Fitting a minibinder to a Hymenobacter DUF1877 protein

The binder covers a surface of helices and loops on its target, a DUF1877 family protein from Hymenobacter, laying its strands across a mixture of aromatic side chains, polar groups and exposed backbone. All structures and binding effects here come from computation, not measurement.

Target sequence: MENTKADFYSGYEGEPEVVFALTGPSSGTINAWEGHVNAILTAIPPGPLGRWEGLLLPYHLLTGCWGDEQEMVVEDVPLFAAQLLAVNTSCFESETRRFHEALQALIQQAVSDGGELRISRF

Starting binder, 90 residues: RHFSAEVREALDPGVLDRLDDPDLEVRARVDSLPNGKISVKLSMKGADEDLVERVASAFRERGFENVATELYRSSDGDEVWIVFGVRPRN

Co-folded model of the target and the binder:
């Protein structure tokens, strides 16, 4: 359908950037300052036995200290959608909350049409 | 090997001594989070599961939230253990 593009990185040049890309029946891209992403994703608890599930594992591998990975595929998009929905954003800055809303919308498109979601870090 | 104050506060002297092992590669990442929280991530090559659980236990004893451990294989074939946690607001 329409290409969706959202920019939450402008003003943070020189700092790490995270890009969420949806491909398939719907497409879209969100560019975000890593600080927005980190604030939201580190608020999500790990699964049972202290292991990361859903989006958490790909994100934590991308932000690993060795820096070997640059792009990851999200394997369980519905789980990530549920994790993201549960985040309480009332304590976040307004731009981070707007980023959360945009990411939720992108993820819901992926759930609805079965598109592929990728995460990249630069 | 030098660790930041935030990393040292997440651990105890016994764990810090084990992390000085020359055969162990340790990298750390600390991030500031909303509401005065801080996340700490340690990534280790050469660690075994016992050391990893000691680190995770140290995080938990100091009140860290969302403590997680994970094993993955790096592009060069080495096993990397990660320990992560979020220090709650003081």
């Amino acid at each position: 359908m329409e290409n969706t593009k959202a920019d939450f990185y402008s003003g943070y040049e020189g700092e790490p950037e995270v890009v969420f890309a949806l491909t398939g029946p719907s497409s879209g891209t969100i560019n975000a300052w890593e600080g927005h992403v980190n604030a939201i994703l580190t608020a999500i608890p790990p699964g049972p036995l202290g292991r990361w599930e859903g989006l958490l594992l790909p994100y934590h591998l991308l932000t690993g200290c060795w820096g070997d990975e640059q792009e990851m595929v999200v394997e369980d998009v519905p789980l990530f959608a549920a994790q993201l929905l549960a985040v309480n954003t009332s304590c976040f800055e307004s731009e981070t909350r707007r980023f959360h809303e945009a990411l939720q919308a992108l993820i819901q498109q992926a759930v609805s049409d079965g598109g592929e979601l990728r995460i990249s870090r630069f | 090997r030098h660790f930041s104050a935030e990393v040292r506060e997440a651990l105890d002297p016994g764990v810090l001594d084990r992390l000085d092992d020359p055969d162990l590669e340790v990298r750390a990442r600390v991030d500031s989070l909303p509401n005065g929280k801080i996340s700490v991530k340690l990534s280790m090559k050469g660690a075994d599961e016992d050391l990893v659980e000691r680190v995770a236990s140290a995080f938990r004893e100091r009140g860290f939230e969302n403590v997680a451990t994970e094993l993955y294989r790096s592009s060069d074939g080495d096993e990397v253990w990660i320990v992560f946690g979020v220090r709650p607001r003081n």

Each variant is built on and compared with the reference, the best design so far, initially the starting binder. Mutations are always in the binder, and the residues they touch are the target's.

What do Ala28Leu, Asn35Trp and Glu70Trp do? Ala28 grazes target Cys65, Asn35 rests on Cys91, and Glu70 lies against Trp52 and Leu57.

Prediction: The variant binds much more weakly, with no reliable placement on the target. Three larger side chains may crowd the interface.

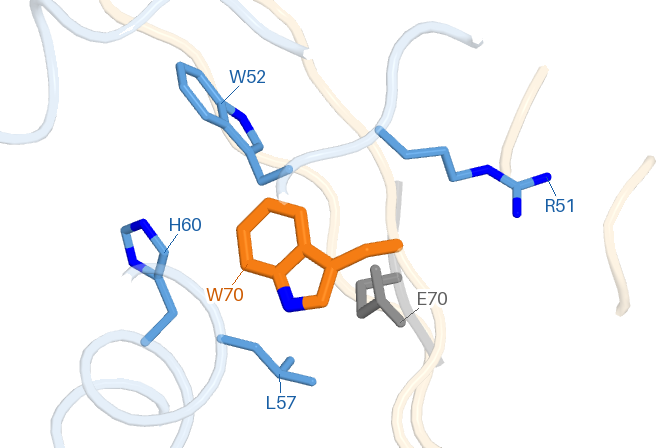
Glu70Trp near target Trp52 and Leu57, with the old side chain gray, the new one orange and target residues blue. Throughout, dashed lines are the polar contacts of just the one model drawn; the discussion ignores those that don't recur across predictions.

What about Glu25Lys, Arg27Gln and Glu49Phe? On the first strand, Glu25 touches target Trp66, while Arg27 touches Cys65 and Trp66 and hydrogen-bonds to the Cys65 backbone. Helical Glu49 brushes Arg51.

Prediction: Binding is about unchanged, so the reference stays. Lys25 and Gln27 keep the packing, and the lost hydrogen bond appears dispensable.

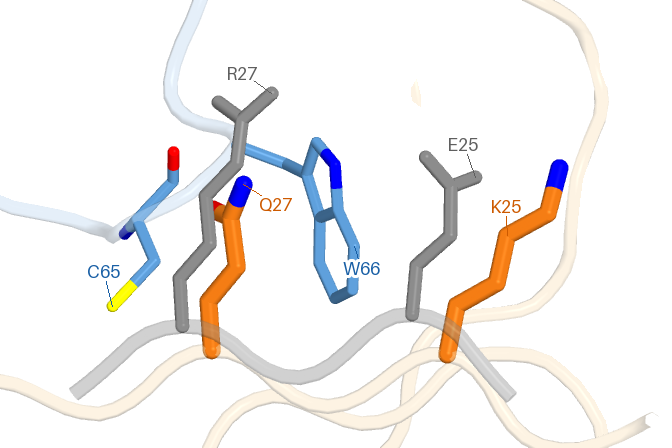
Arg27Gln and Glu25Lys beside target Cys65 and Trp66.

How do Thr69Glu, Ser75His and Phe84Gln fare? Thr69 hydrogen-bonds to target Gly50 and Arg51, Ser75's backbone bonds to Asp68, and Phe84, on the fourth strand, sits against Thr42, Trp52 and His60.

Prediction: This variant binds more weakly. Glu69 keeps only its backbone bonds, His75 switches to target Glu69, and Gln84 touches only Trp52. Losing the ring's broad nonpolar contact may contribute.

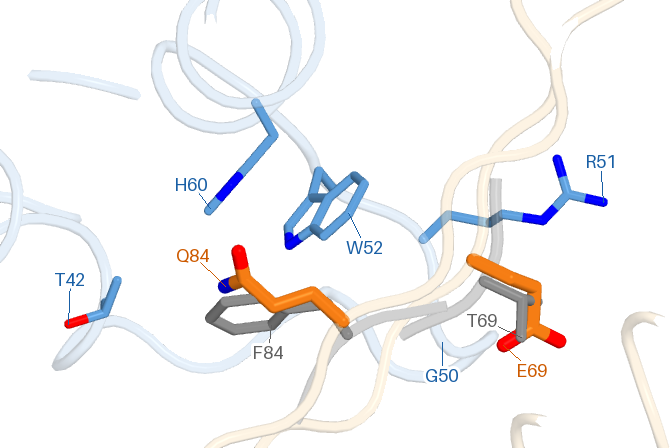
Phe84Gln and Thr69Glu with target Thr42, Gly50, Arg51, Trp52 and His60.

What follows from Asp31Ser, Pro34Thr, Ser39Glu and Lys45Arg? Asp31 hydrogen-bonds to target Asn38, which Ser39 skims. Pro34 meets Ala39 and Phe92, and Lys45 meets Trp66.

Prediction: Binding weakens. Arg45 stays on Trp66, but Ser31 loses the bond, Thr34 shifts to Trp33, and Glu39 makes only glancing contacts. The first strand's grip probably loosens.

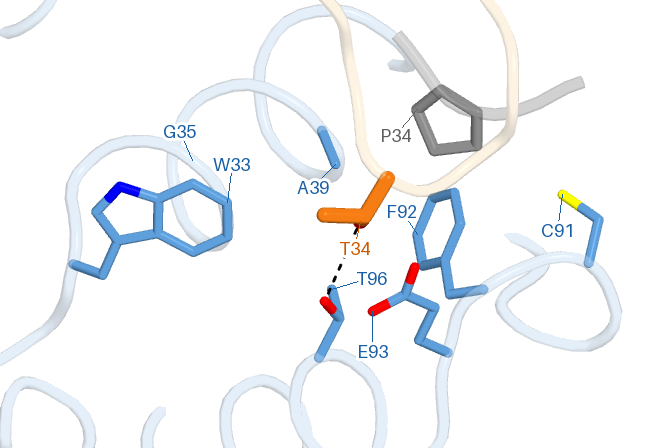
Pro34Thr near target Trp33, Ala39 and Phe92.

And Ser39Thr, Lys41Ile and Phe84Arg? Ser39 skims target Asn38, Lys41 on the second strand hydrogen-bonds to His60 and Thr63, and Phe84 covers Thr42, Trp52 and His60.

Prediction: Binding is far weaker, and no dependable complex emerges. Isoleucine cannot supply lysine's side-chain bonds, and arginine brings charge to a partly nonpolar patch. Either could matter.

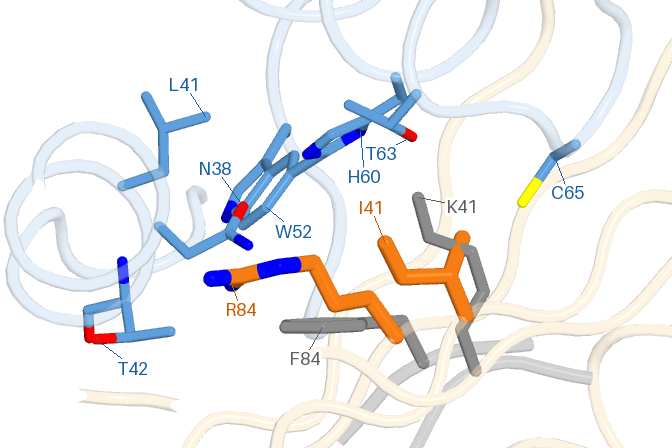
Phe84Arg and Lys41Ile with target Thr42, Trp52, His60 and Thr63.

What happens with Arg27Phe, Pro34Ala and Phe84Leu? The original residues touch target Cys65 and Trp66, Ala39 and Phe92, and Thr42, Trp52 and His60, respectively.

Prediction: The variant binds much more weakly, and its position is uncertain. All three replacements are nonpolar, which suggests that hydrophobicity alone is insufficient.

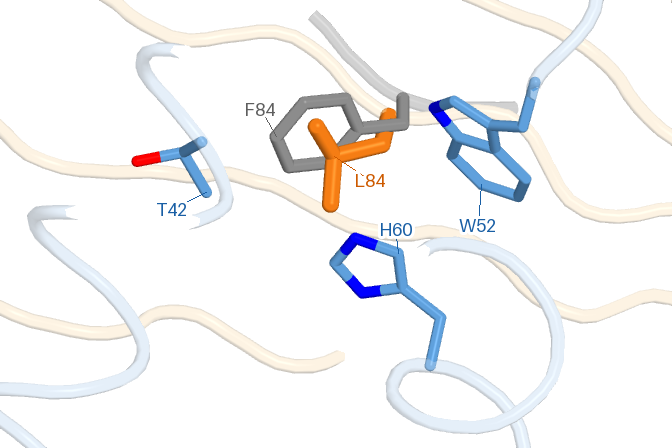
Phe84Leu beside target Thr42, Trp52 and His60.

Where do Asn35Leu, Ser43Glu and Ser57Ala lead? Loop residue Asn35 touches target Cys91, Ser43 on the second strand touches Cys65 and Trp66, and helical Ser57 has no lasting contact.

Prediction: The variant binds more tightly and becomes the reference. Leu35 keeps Cys91, while Glu43 extends to Gly64 and hydrogen-bonds to the Cys65 backbone. Binder Tyr72 and Ser75 gain bonds to the Trp66 backbone, although binder Asp31 and Lys41 lose bonds. A closer hold on this target loop is a plausible cause.

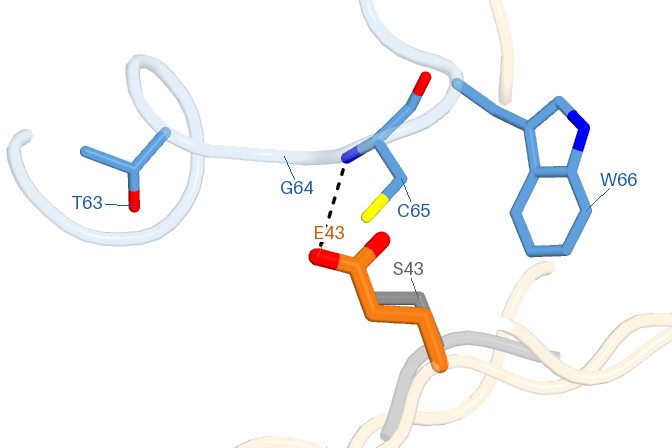
Ser43Glu against target Gly64, Cys65 and Trp66.

What do Glu25Ile, Glu43Asp and Ile82Val bring? Glu25 touches target Trp66, Glu43 spans Gly64 to Trp66, and Ile82 on the fourth strand meets Trp52.

Prediction: Weaker binding results. Val82 keeps Trp52 and the shorter Asp43 keeps the Cys65 bond, but positions 25 and 43 both leave Trp66, as do binder Arg27 and Tyr72's hydrogen bond. Uncovering that ring is probably costly.

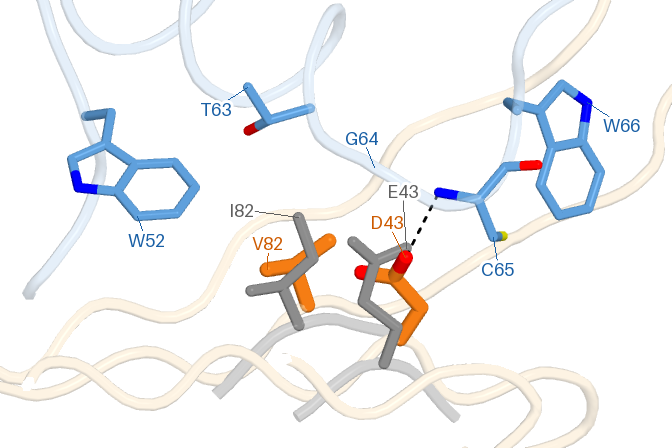
Glu43Asp and Ile82Val with target Trp52, Gly64, Cys65 and Trp66.

How about Arg27Val, Glu43Asp and Phe84Arg? Arg27 and Glu43 both engage target Cys65 and Trp66, and Phe84 covers Thr42, Trp52 and His60.

Prediction: Binding is much weaker. Val27 loses the Cys65 hydrogen bond, and Asp43 no longer lies against Gly64 or Cys65. Arg84 keeps the ring's neighbours and bonds to Asn38, but burying its charge may be expensive.

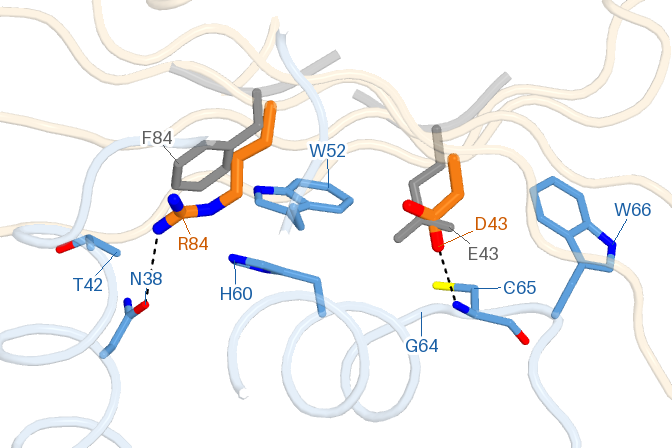
Phe84Arg and Glu43Asp with target Asn38, Trp52, His60 and Cys65.

What comes of Leu33Phe, Glu43Ser, Glu70Asn and Phe84Glu? Leu33 touches target Asn38 and Thr42, Glu43 holds the Cys65 loop, and Glu70 and Phe84 both contact Trp52.

Prediction: The variant binds far more weakly, without a trustworthy arrangement. Shortening two glutamates and swapping a ring for a charge could disturb several patches at once.

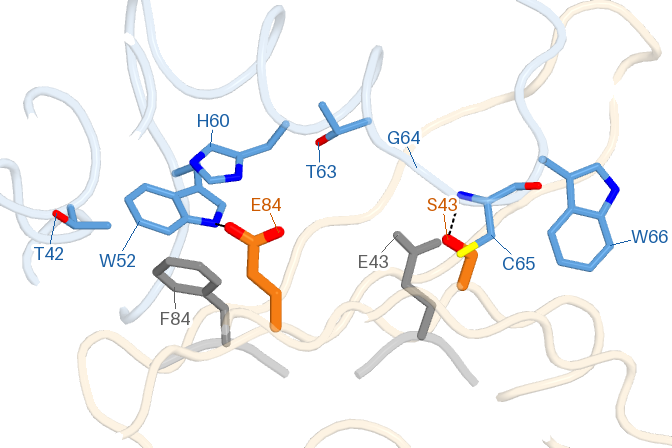
Glu43Ser and Phe84Glu with target Trp52, His60, Cys65 and Trp66.

What is the effect of Val26Ala, Arg27Tyr, Lys45Arg and Ala68Gly? The first three sit by target Trp66, Val26 only marginally. Ala68, on the third strand, nestles against Pro46 and Trp52.

Prediction: Binding weakens greatly. Tyr27 and Arg45 keep their packing, but Gly68 hardly reaches its neighbours, and binder Tyr72 and Ser74 lose contacts with Trp66. Removing alanine's methyl may leave a gap and make the strand more flexible.

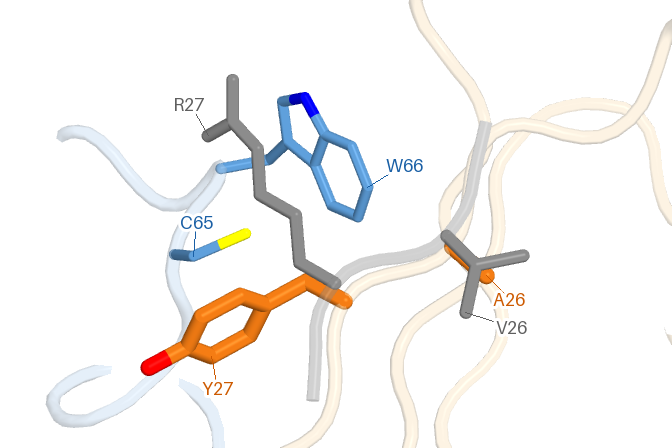
Arg27Tyr and Val26Ala beside target Cys65 and Trp66.

What about Glu6Pro, Pro13Glu, Gly36Arg and Ile82Met? Of the original residues, only Ile82 steadily touches the target, at Trp52.

Prediction: Binding tightens, and this variant becomes the reference. Met82 stays on Trp52, the other three remain out of contact, and binder Tyr72 gains target Gly64. Flexible methionine may fit the ring better, but the contacts do not establish the cause.

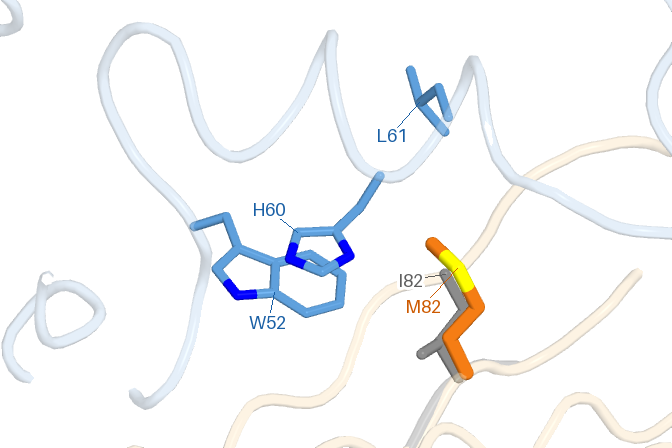
Ile82Met near target Trp52, His60 and Leu61.

How do Arg27His, Arg29Ala and Lys41His compare? Arg27 lies on target Cys65 and Trp66. Arg29 forms a salt bridge with Glu34 but sits near the like-charged Arg121, and Lys41 bonds to His60 and Thr63.

Prediction: Binding is much the same, and the reference stands. His27 keeps the packing, and His41 bonds to His60. Ala29 sheds both an attraction and a repulsion, which may roughly cancel.

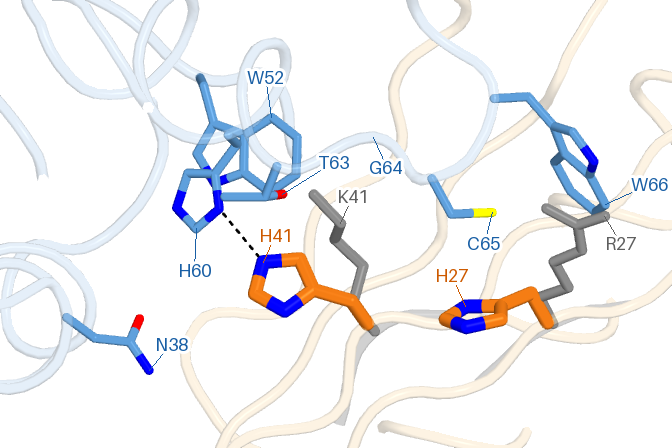
Lys41His and Arg27His with target His60, Thr63, Cys65 and Trp66.

What do Lys45Arg, Glu79Leu and Val83Ala do? Lys45, on the second strand, rests on target Trp66. Glu79 and Val83, on the fourth, make no stable contact.

Prediction: The variant binds more tightly and takes over as the reference. Arg45 stays on Trp66, while binder Asp31 and Lys41 regain bonds to Asn38 and His60. Lys45Arg also appears in two variants predicted to bind more weakly, so it cannot simply take the credit. The other mutations may act through the binder's sheet.

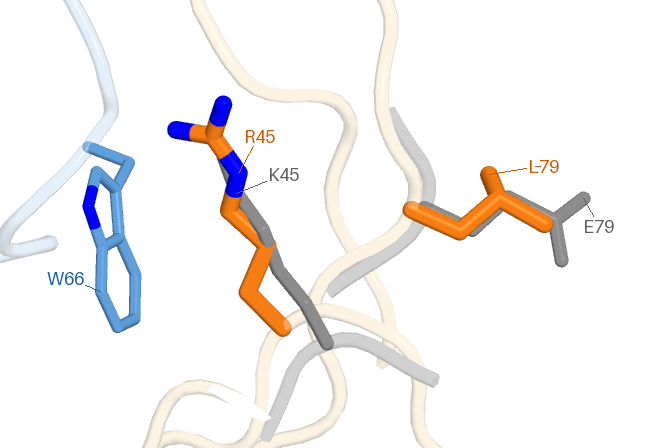
Lys45Arg and Glu79Leu with target Trp66.

And Ala68Met, Met82Trp and Phe84Leu? All three original residues touch target Trp52, with Ala68 also against Pro46 and Phe84 against Thr42 and His60.

Prediction: Much weaker binding follows, with no credible docked structure. Two larger side chains may overfill the space around Trp52, while leucine lacks the flat face of phenylalanine.

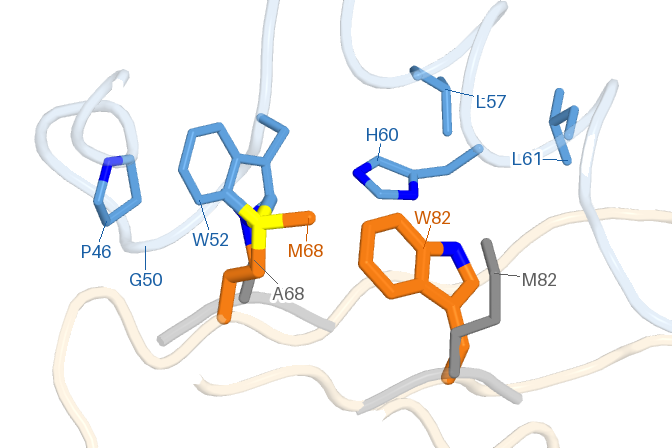
Ala68Met and Met82Trp around target Pro46, Trp52 and Leu57.

What happens with Arg29Lys, Val67Ile, Ala68Asn and Val86Ala? Arg29 pairs with target Glu34, Val67 brushes Pro46 and Gly50, Ala68 meets Pro46 and Trp52, and Val86 grazes Thr42.

Prediction: The variant binds much more weakly, and the complex is poorly defined. Three mutations are conservative, so suspicion falls on polar Asn68 in a snug nonpolar spot.

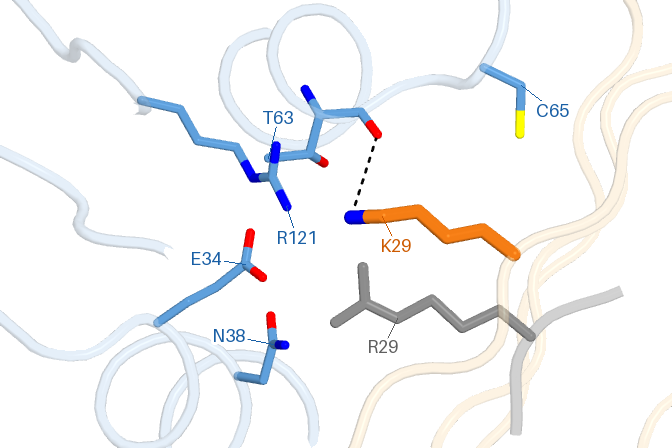
Arg29Lys near target Glu34 and Arg121.

How do Asp31Asn, Lys41Ser and Met82Ser turn out? Asp31 bonds to target Asn38, Lys41 bonds to His60 and Thr63, and Met82 touches Trp52.

Prediction: Binding is far weaker. Asn31 only brushes Asn38, neither serine holds a contact, and binder Arg29 loses its salt bridge. Serine is probably too short at both positions.

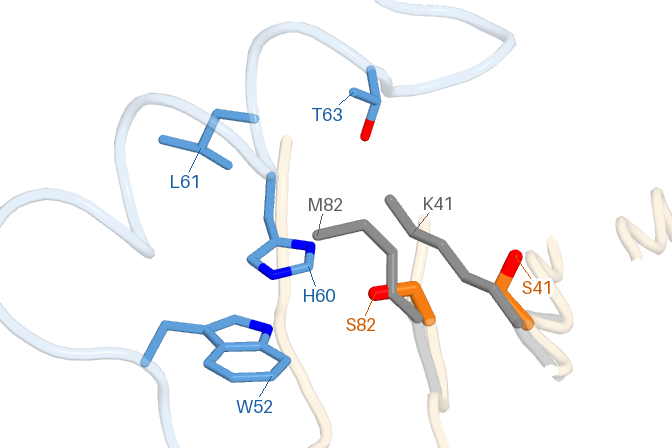
Lys41Ser and Met82Ser with target Trp52, His60 and Thr63.

What follows from Glu25Leu, Leu35Phe and Phe84Tyr? Glu25 touches target Trp66, Leu35 touches Cys91, and Phe84 covers Thr42, Trp52 and His60.

Prediction: The variant binds much more weakly, although the only contact lost is between position 84 and Thr42. Tyrosine's hydroxyl may fit poorly, but so small a change in contacts does not fully explain the drop.

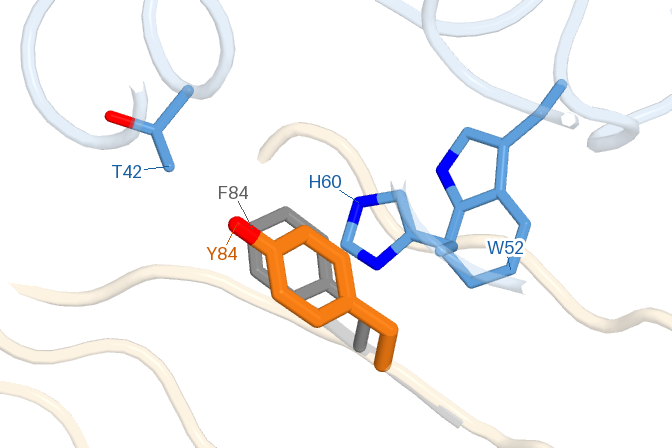
Phe84Tyr beside target Thr42, Trp52 and His60.

What about Arg27Ile, Leu35Val and Thr69Phe? Arg27 lies on target Cys65 and Trp66, Leu35 touches Cys91, and Thr69 bonds to Gly50 and Arg51.

Prediction: Binding weakens. Ile27 keeps its packing, and Val35 moves to Phe92. Phe69 retains the backbone bonds but lacks a hydroxyl for Arg51, a likely contributor.

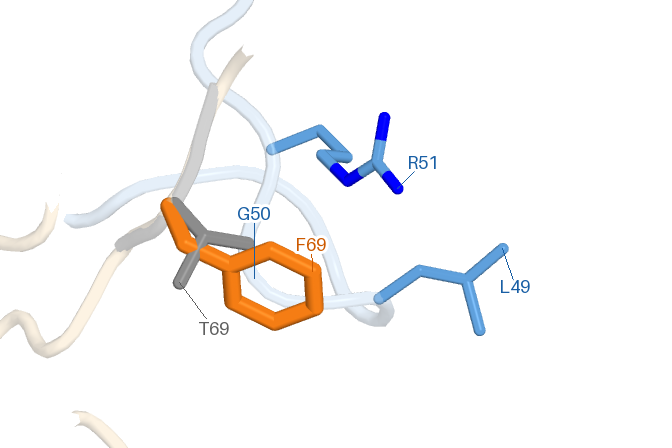
Thr69Phe beside target Gly50 and Arg51.

The best design overall is the reference made with Lys45Arg, Glu79Leu and Val83Ala, which also carries Glu6Pro, Pro13Glu, Asn35Leu, Gly36Arg, Ser43Glu, Ser57Ala and Ile82Met. It is predicted to bind much more tightly than the starting binder, with a confidently modelled interface.

Final binder: RHFSAPVREALDEGVLDRLDDPDLEVRARVDSLPLRKISVKLEMRGADEDLVERVAAAFRERGFENVATELYRSSDGDLVWMAFGVRPRN

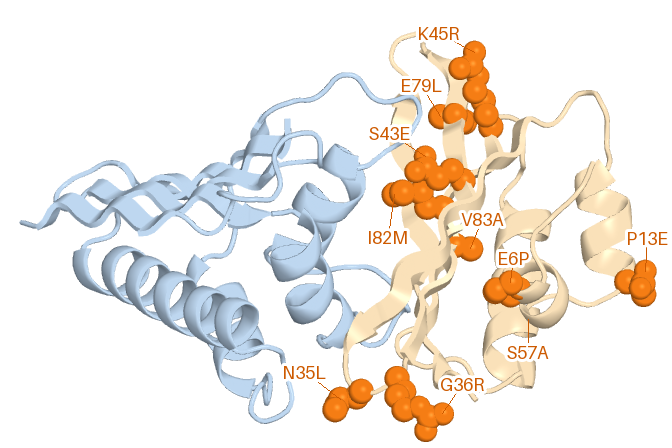
The final complex, with the target pale blue, the binder pale orange and side chains that differ from the start as orange spheres.

What does this target want from a binder? No mutation is tested alone, so these preferences are inferences. Around target Trp52, the predictions favor a closely fitted nonpolar set: small Ala68, flexible Met82 and aromatic Phe84. Along the target loop from Gly64 to Trp66, they favor the reach and hydrogen bonding of binder Glu43, supported by Tyr72, Ser75 and a long side chain at 45. They also favor a hydrogen-bonding lysine or histidine at 41 facing target His60, Thr69 facing Arg51, Asp31 facing Asn38, and Pro34 and Leu35 against Phe92 and Cys91. Binder position 27 appears to tolerate polar glutamine or histidine, and the Arg29 salt bridge seems optional.

The predictions argue against replacing binder Phe84 or Ala68, shortening Glu43, putting serine or isoleucine at 41, or making position 82 much smaller or bulkier.